The target was a DUF4468 domain-containing protein from Flavobacteriales.

Target sequence: MKKLFLILLLGVSQLSLAQNHKIVTLLNKQLQKEMTHFYDDEERKNFIVTEAFRIDENNILHFGYTIKSYDGGKINVYSKIPLNKIINIGRDHNIYFETLDNDVTETQTHYEKNGNILKKKSEQTHLFSTEINKESYPHRFMKQMDKALKKAGYDIECSY

Starting minibinder sequence: MARARLYVRVRTPDGETSPARPDVPEDAIAAVIQRIAREHPDADVFFRAIGPGLYRYVFLRRR

In silico complex, binder last:
Amino acid sequence: MKKLFLILLLGVSQLSLAQNHKIVTLLNKQLQKEMTHFYDDEERKNFIVTEAFRIDENNILHFGYTIKSYDGGKINVYSKIPLNKIINIGRDHNIYFETLDNDVTETQTHYEKNGNILKKKSEQTHLFSTEINKESYPHRFMKQMDKALKKAGYDIECSY
Amino acid sequence: MARARLYVRVRTPDGETSPARPDVPEDAIAAVIQRIAREHPDADVFFRAIGPGLYRYVFLRRR
């Protein structure tokens, strides 16, 4: 009895890891495709991924990027979202994950041209931006993400 | 006064455009956003404002 229960728990854990891997693969692949295809776009050419999408052992999705400023400085944005706090996938400009209770931790670090930190702030907010914004058919990608999150056991909606 | 570079995206049912905008003073950002929104009444308009110590994201959905 106890050995079978332990084997089932380990098996369920491996399925969760496989589904988490699919989630981050979809996100990273789409963002890299957009960066490659729109490399000369004004928004993209100053945009650098500093932390690719990854899910940690506590099922928290991490993502980080910088945008270069016109004056030679840059802004780093680092976002974290617990996957079980996602209630909705939607799109404004960016495809985003929405939370009910400001469950997204966003940290901004502003750098001067010389590399010194000008400003750093961290806040709780309700939207996790994926920075995926060049998809010509956003419903296809959002449907893929909706399916992957639901298959991983998350109860979400998708706002097309 | 701090200044920001505006990245603007205008989205209509027919497509998207990304008009370049010059750097603007921080206290002029709201006025520039309102002017661009008035020029494109049938569009969703996205703004990203970036400058020293300044980062703003604004999305205006058409009605």
């Amino acid at each position: 009895m106890k050995k079978l229960f332990l084997i089932l728990l380990l098996g369920v854990s491996q399925l969760s890891l496989a589904q988490n891997h699919k989630i981050v693969t979809l996100l990273n692949k789409q963002l890299q495709k957009e960066m490659t295809h729109f490399y000369d776009d004004e928004e993209r050419k100053n945009f650098i991924v500093t932390e690719a999408f990854r899910i940690d052992e506590n099922n928290i999705l991490h993502f980080g990027y910088t945008i270069k400023s016109y004056d030679g400085g840059k802004i780093n944005v680092y976002s974290k979202i617990p996957l079980n706090k996602i209630i909705n996938i939607g799109r404004d400009h960016n495809i985003y994950f929405e939370t009910l209770d400001n469950d997204v931790t966003e940290t901004q670090t502003h750098y001067e041209k010389n590399g010194n930190i000008l400003k750093k702030k961290s806040e709780q907010t309700h939207l996790f931006s994926t920075e995926i914004n060049k998809e010509s058919y956003p419903h296809r990608f959002m449907k893929q993400m909706d399916k992957a999150l639901k298959k991983a056991g998350y109860d979400i909606e998708c706002s097309y | 006064m701090a200044r920001a570079r505006l990245y603007v995206r205008v989205r209509t049912p027919d497509g998207e455009t990304s008009p370049a905008r010059p750097d603007v003073p921080e206290d002029a950002i709201a006025a520039v956003i309102q002017r661009i929104a008035r020029e494109h009444p049938d569009a969703d308009v996205f703004f990203r404002a970036i400058g020293p110590g300044l980062y703003r994201y604004v999305f205006l959905r058409r009605r």

All structures and changes in binding reported here were predicted by computation, not measured.

## Variant 1

Binder phenylalanine 46 was changed to lysine and arginine 48 to tyrosine. Phe46 had rested on target His93, while Arg48 had touched target Ile67 and formed salt bridges with Glu43 and Glu131. This form was predicted to grip the target far less tightly than the starting design. No reliable pose emerged, plausibly because the glutamates lost their positive partner.

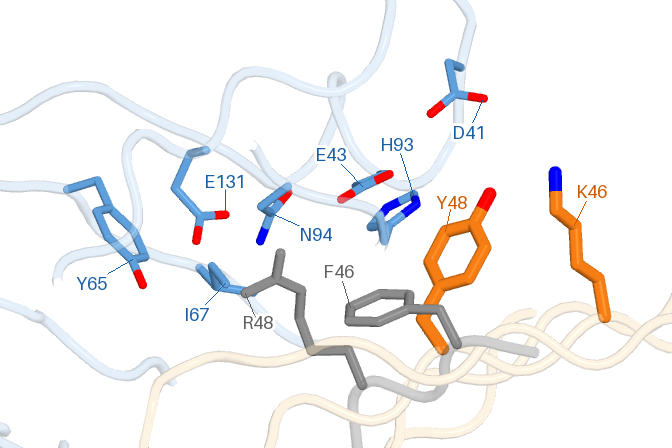
Arginine 48 to tyrosine and phenylalanine 46 to lysine, with old side chains gray, new ones orange and target residues, including Glu43, His93 and Glu131, blue. Each close-up shows one of several predicted models, with close polar atoms joined by dashes; the text follows the consensus of the predictions, so the two can differ.

## Variant 2

The substitutions were tyrosine 7 to histidine and phenylalanine 59 to tyrosine. Tyr7 had lain against target Glu42 and Glu43 and hydrogen-bonded to Asn46; Phe59 had contacted target Asp92. After these changes, predicted affinity was lower, and the starting design was retained. The pose was uncertain, but the smaller histidine may have covered the glutamates poorly.

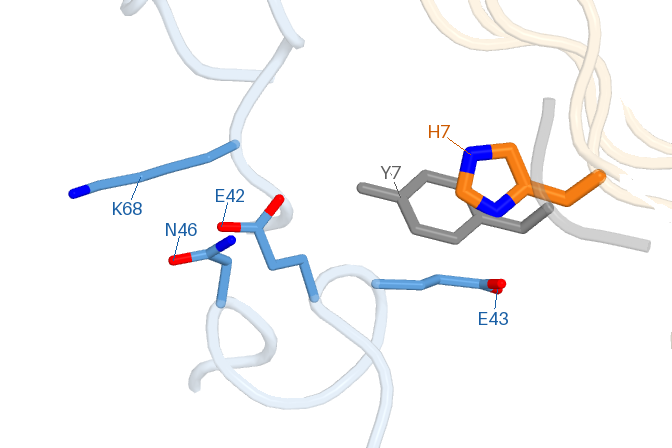
Tyrosine 7 to histidine, near target Glu42, Glu43 and Asn46.

## Variant 3

This variant combined proline 22 to leucine, alanine 30 to aspartate and phenylalanine 59 to tyrosine. Only Phe59 had steadily touched the target, at Asp92. With these substitutions in place, the binder was predicted to bind better and became the best design so far.

Tyr59 stayed against Asp92. Elsewhere, binder Glu16 gained a hydrogen bond to target His93 and binder Arg21 a salt bridge with target Glu42, while binder Asp23 left target Tyr70. Removing proline may have regularized the second strand, although no substitution was tested alone.

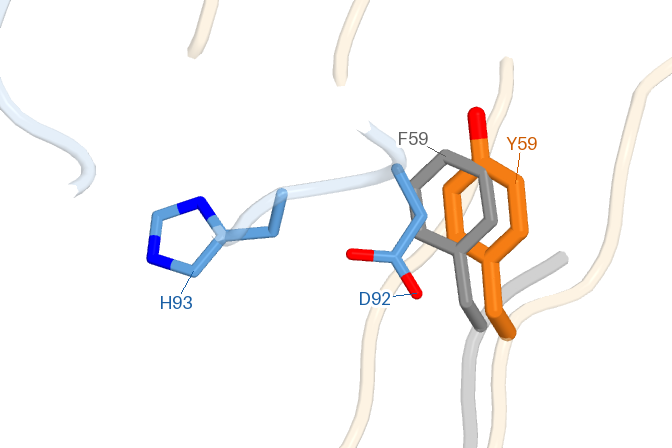
Phenylalanine 59 to tyrosine, beside target Asp92 and His93.

## Variant 4

Tyrosine 7 to asparagine was paired with tyrosine 55 to tryptophan. Tyr7 had contacted target Glu42, Glu43 and Asn46; Tyr55 had hydrogen-bonded to target Tyr65 amid Ile67, Ile75, Val77 and Gln108. Incorporating both was predicted to reduce affinity sharply. The binder could not be placed confidently. Tryptophan may have overfilled a largely hydrophobic site, and asparagine offered no ring for packing.

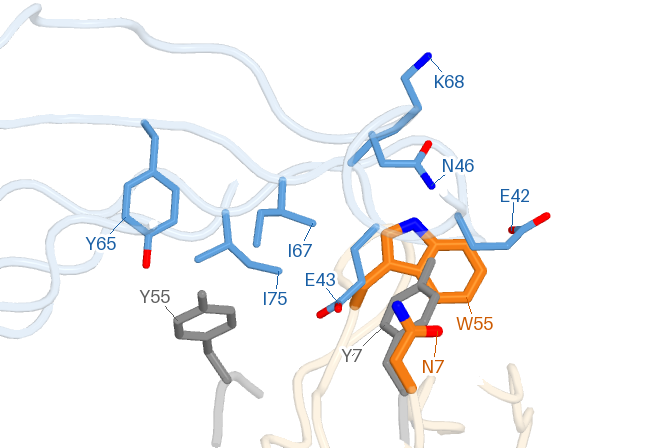
Tyrosine 55 to tryptophan and tyrosine 7 to asparagine, overlaid on the earlier pose near target Glu42, Tyr65 and Ile75.

## Variant 5

The changes were tyrosine 7 to aspartate, tyrosine 57 to leucine and tyrosine 59 to leucine. On the target, Tyr7 had met Glu42, Glu43 and Asn46, Tyr57 had grazed Asn94, and Tyr59 had covered Asp92. The computed verdict on binding was strongly unfavorable, with no dependable pose. Aspartate was probably repelled by the glutamates, and the lost rings may have added to the cost.

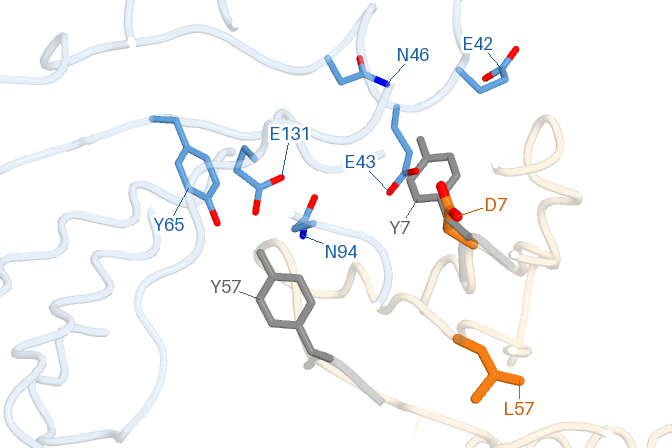
Tyrosine 7 to aspartate and tyrosine 57 to leucine, overlaid on the earlier pose near target Glu42, Glu43 and Asn94.

## Variant 6

Arginine 5 was changed to valine and glycine 53 to tryptophan. Arg5 had leaned on target Tyr70, and Gly53, in a loop, had made a backbone hydrogen bond to target Lys119. The substitutions greatly boosted predicted affinity and were carried forward.

Trp53 kept the backbone bond and packed against target Leu118 and Lys119, whereas Val5 only brushed Tyr70. Binder Asp23 engaged Tyr70 as binder Arg3 and Pro52 lost contacts with it, and Pro52 gained a backbone hydrogen bond to target His110. The indole likely buried nonpolar surface that glycine could not reach, though valine's preference for strands may also have helped.

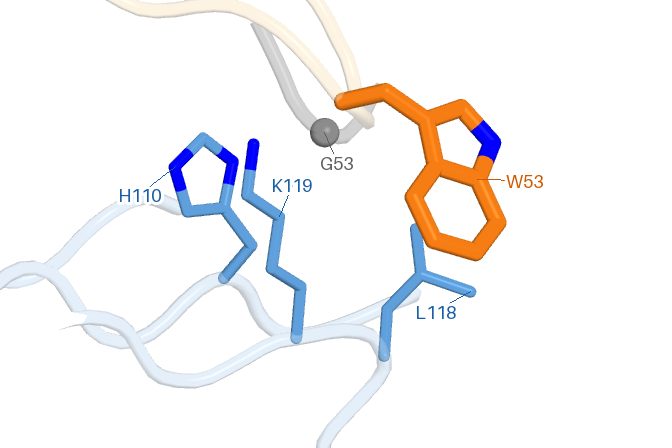
Glycine 53 to tryptophan, with target His110, Leu118 and Lys119.

## Variant 7

This variant carried arginine 48 to aspartate, proline 52 to isoleucine and leucine 54 to valine. On the target, Arg48 had paired with Glu43 and Glu131, Pro52 had contacted Asp71 and His110, and Leu54 had skimmed Ile75 and His110. This form was modelled as gripping far less tightly than the best design so far. Its pose was unresolved, but charge reversal beside the glutamates seemed the likeliest cause.

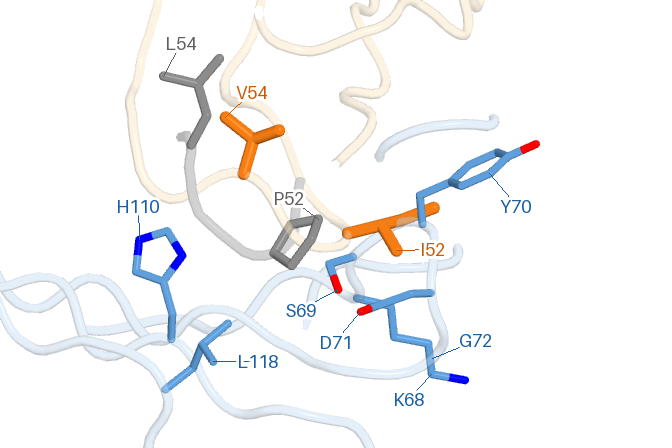
Proline 52 to isoleucine and leucine 54 to valine, overlaid on the earlier pose near target Asp71 and His110.

## Variant 8

Valine 5 to tyrosine accompanied proline 52 to isoleucine. Val5 had lightly touched target Tyr70; Pro52 had contacted target Asp71 and His110. After these substitutions, expected affinity was about the same, and neither was kept. Both new side chains lay against Tyr70, the backbone bond to His110 persisted, and binder Glu16 packed against target His93. These gains may simply have offset the lost Asp71 contact.

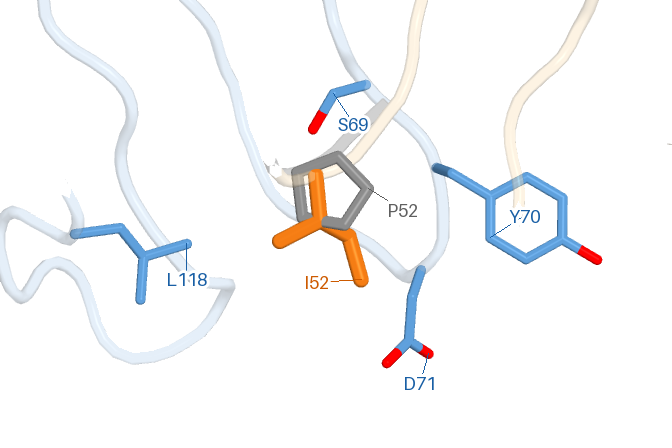
Proline 52 to isoleucine, beside target Tyr70 and Asp71.

## Variant 9

The substitutions were isoleucine 50 to methionine, glycine 51 to alanine and proline 52 to valine. On the target, Ile50 had rested on Ile67 and Ser69, Gly51 had grazed Ser69, Ile75 and His110, and Pro52 had met Asp71 and His110. With all three in place, the binder was predicted to bind far worse. No trustworthy pose remained; the loop may have needed a backbone conformation that favors glycine.

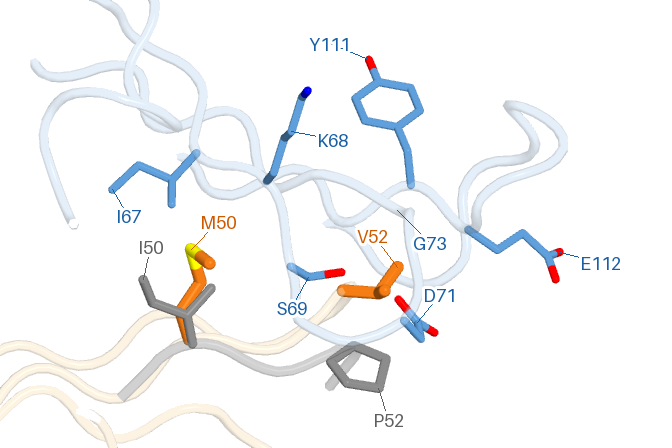
Isoleucine 50 to methionine and proline 52 to valine, overlaid on the earlier pose near target Ile67, Ser69 and Asp71.

## Variant 10

Arginine 11 was changed to phenylalanine and phenylalanine 46 to tyrosine. Arg11 had sat near target Arg91 and hydrogen-bonded to the backbone of Asp92; Phe46 had touched target His93. Incorporating both was predicted to boost affinity, making this the best design so far.

Both rings packed against His93, and Tyr46 hydrogen-bonded to target Glu43. Binder Tyr7 gained a bond to the backbone of target Glu42, while binder Glu16 lost its bond to His93. Relief of repulsion from Arg91 and the added hydroxyl could each have contributed.

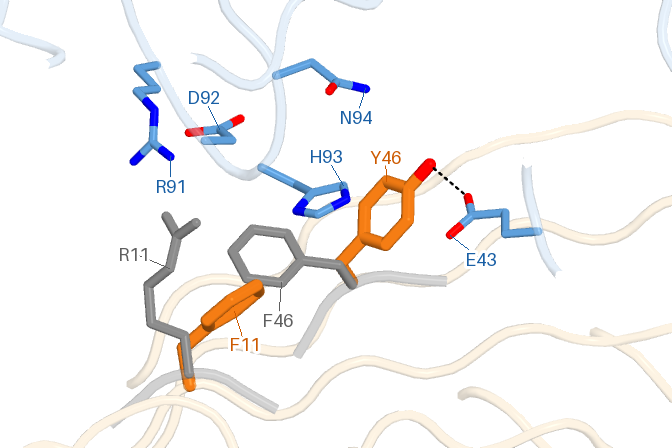
Phenylalanine 46 to tyrosine and arginine 11 to phenylalanine, with target Glu43, Arg91 and His93.

## Variant 11

Tyrosine 7 to phenylalanine was combined with isoleucine 50 to arginine. Tyr7 had lain on target Glu42 and Glu43, bonding to the former's backbone, and Ile50 had contacted target Ile67. For this pair, the predicted effect on binding was strongly unfavorable. The pose was unreliable, but losing the hydroxyl and setting a charge against a hydrophobic residue were both plausible causes.

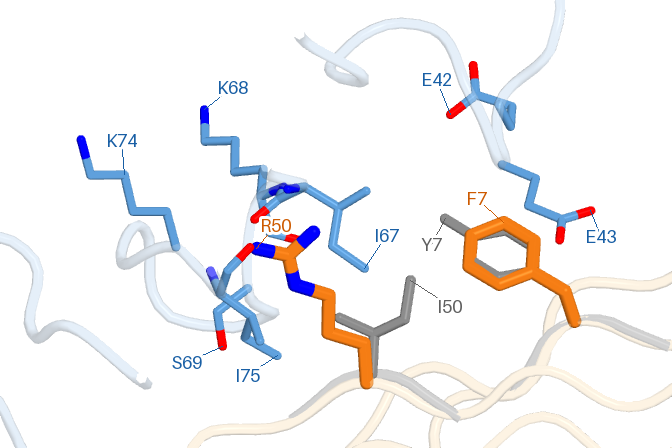
Isoleucine 50 to arginine and tyrosine 7 to phenylalanine, overlaid on the earlier pose near target Glu42 and Ile67.

## Variant 12

The changes were tyrosine 46 to phenylalanine, proline 52 to serine and tyrosine 59 to arginine. On the target, Tyr46 had engaged Glu43 and His93, Pro52 had met Asp71 and His110, and Tyr59 had covered Asp92 and His93. The substitutions compromised predicted affinity.

The binder shifted: Phe46 moved onto target Asp92, Tyr96 and Leu127, Ser52 hydrogen-bonded to target Asp71, and Arg59 formed a salt bridge with target Glu98. These contacts apparently did not compensate for binder Tyr7 leaving target Glu42 and Glu43.

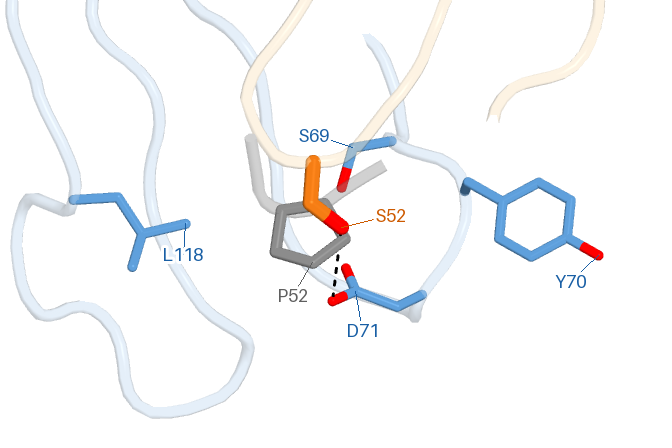
Proline 52 to serine, near target Ser69, Tyr70 and Asp71.

## Variant 13

Tyrosine 55 was changed to lysine and tyrosine 59 to aspartate. Tyr55 had nestled among target Tyr65, Ile67, Ile75, Val77 and Gln108, and Tyr59 against target Asp92 and His93. This form was expected to grip far less tightly. It had no well-defined pose, perhaps because lysine brought charge to a mostly nonpolar site and aspartate repelled Asp92.

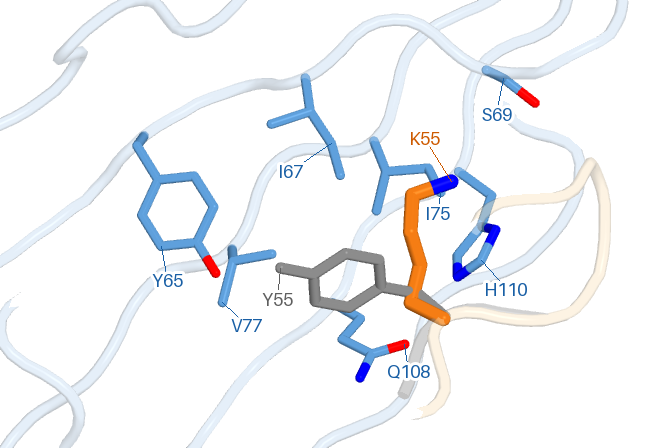
Tyrosine 55 to lysine, overlaid on the earlier pose near target Tyr65, Ile67, Ile75 and Val77.

## Variant 14

This variant carried arginine 9 to leucine, tyrosine 46 to asparagine and leucine 54 to tyrosine. Arg9 had formed salt bridges with target Asp41 and Glu43 and contacted His93. Tyr46 had also met Glu43 and His93, while Leu54 had brushed target Ile75 and His110. After these changes, computed affinity was far lower. The pose was uncertain; stripping partners from Glu43 and His93 probably mattered.

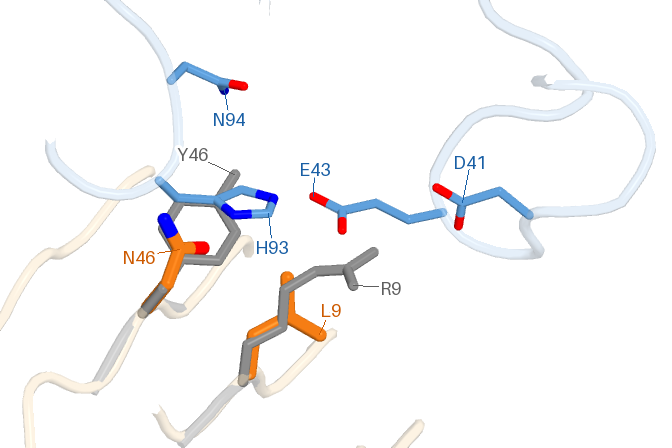
Arginine 9 to leucine and tyrosine 46 to asparagine, overlaid on the earlier pose near target Asp41, Glu43 and His93.

## Variant 15

Tyrosine 7 to aspartate was paired with tyrosine 59 to leucine. Tyr7 had engaged target Glu42 and Glu43, and Tyr59 target Asp92 and His93. With both substitutions in place, the binder was predicted to bind far worse and could not be reliably positioned. The result echoed variant 5 with binder Tyr57 intact, again suggesting charge repulsion and lost aromatic packing.

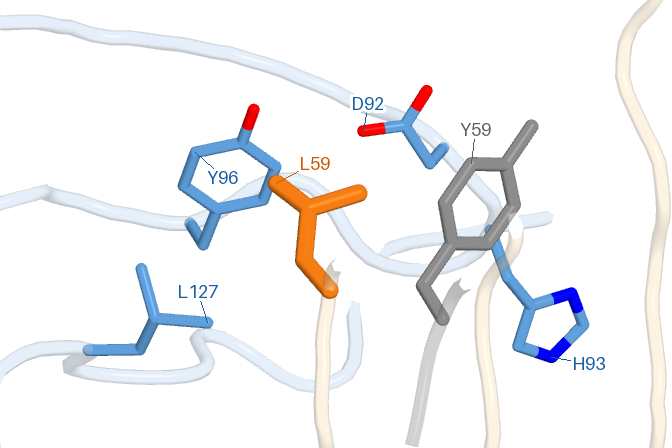
Tyrosine 59 to leucine, with target Asp92, His93, Tyr96 and Leu127.

## Variant 16

Valine 45 was changed to proline and tyrosine 46 to phenylalanine. Val45 had made no consistent target contact, whereas Tyr46 had touched target Glu43 and His93. Incorporating both was expected to reduce affinity greatly. No convincing pose was found. Proline, lacking a backbone amide hydrogen, may have disrupted the third strand, and phenylalanine had no hydroxyl to offer Glu43.

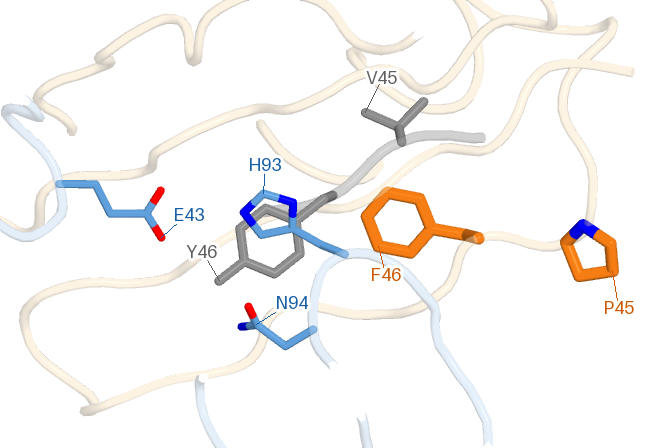
Tyrosine 46 to phenylalanine and valine 45 to proline, overlaid on the earlier pose near target Glu43 and His93.

## Variant 17

The substitutions were tyrosine 46 to threonine and tryptophan 53 to glutamine. Tyr46 had contacted target Glu43 and His93, and Trp53 target Leu118 and Lys119. The modelled verdict on binding was unfavorable. Thr46 still touched His93 but made no bond to Glu43. Gln53 retained Leu118 and the backbone bond to Lys119, but no longer packed against that lysine. The smaller side chains probably covered too little surface.

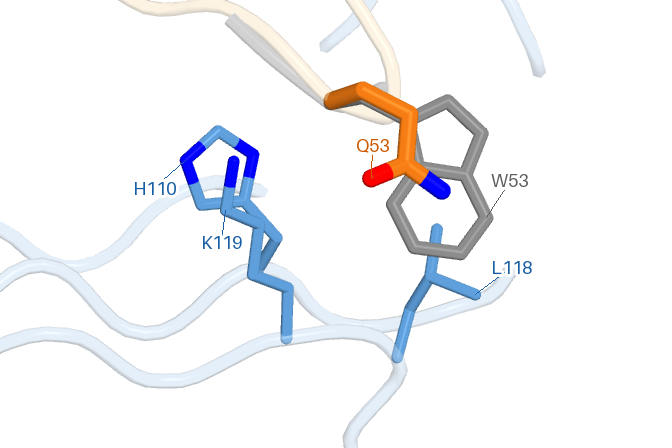
Tryptophan 53 to glutamine, beside target Leu118 and Lys119.

## Overall best design

Variant 10 was the best overall, with predicted binding far better than that of the starting design. It carried arginine 5 to valine, arginine 11 to phenylalanine, proline 22 to leucine, alanine 30 to aspartate, phenylalanine 46 to tyrosine, glycine 53 to tryptophan and phenylalanine 59 to tyrosine.

Final sequence: MARAVLYVRVFTPDGETSPARLDVPEDAIDAVIQRIAREHPDADVYFRAIGPWLYRYVYLRRR

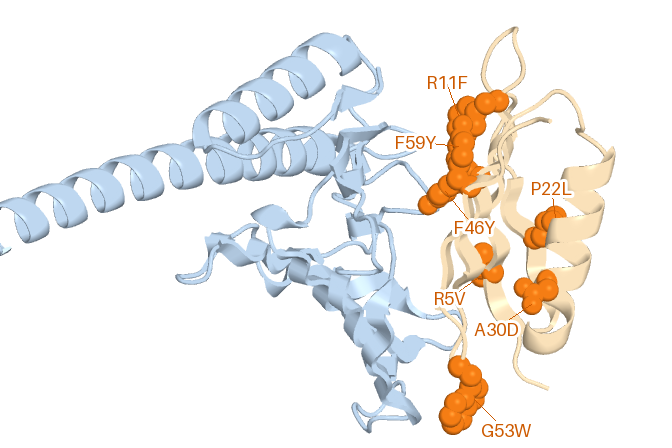
The final complex, with the target pale blue, the binder pale orange and side chains that differ from the start as orange spheres.

## What the predictions favored

Because substitutions came in groups, preferences at single positions remained inferences. The predictions favored arginines at binder positions 9 and 48, facing the target's acidic Asp41, Glu43 and Glu131, supported by tyrosines at 7 and 46 that both packed and hydrogen-bonded. Aromatic rings at 11 and 59 suited the target loop bearing Asp92 and His93. Binder Tyr55 fitted the hydrophobic site around target Ile67, Ile75 and Val77, with nonpolar Ile50 of the binder alongside, and tryptophan at 53 covered target Leu118 and Lys119. Binder positions 5 and 52 tolerated a joint change to tyrosine and isoleucine.

The predictions argued against acidic residues at binder positions 7, 48 and 59, positive charges at 50 and 55, smaller side chains at 46 and 53, and changes likely to strain the backbone, such as introducing proline at 45 or replacing glycine at 51.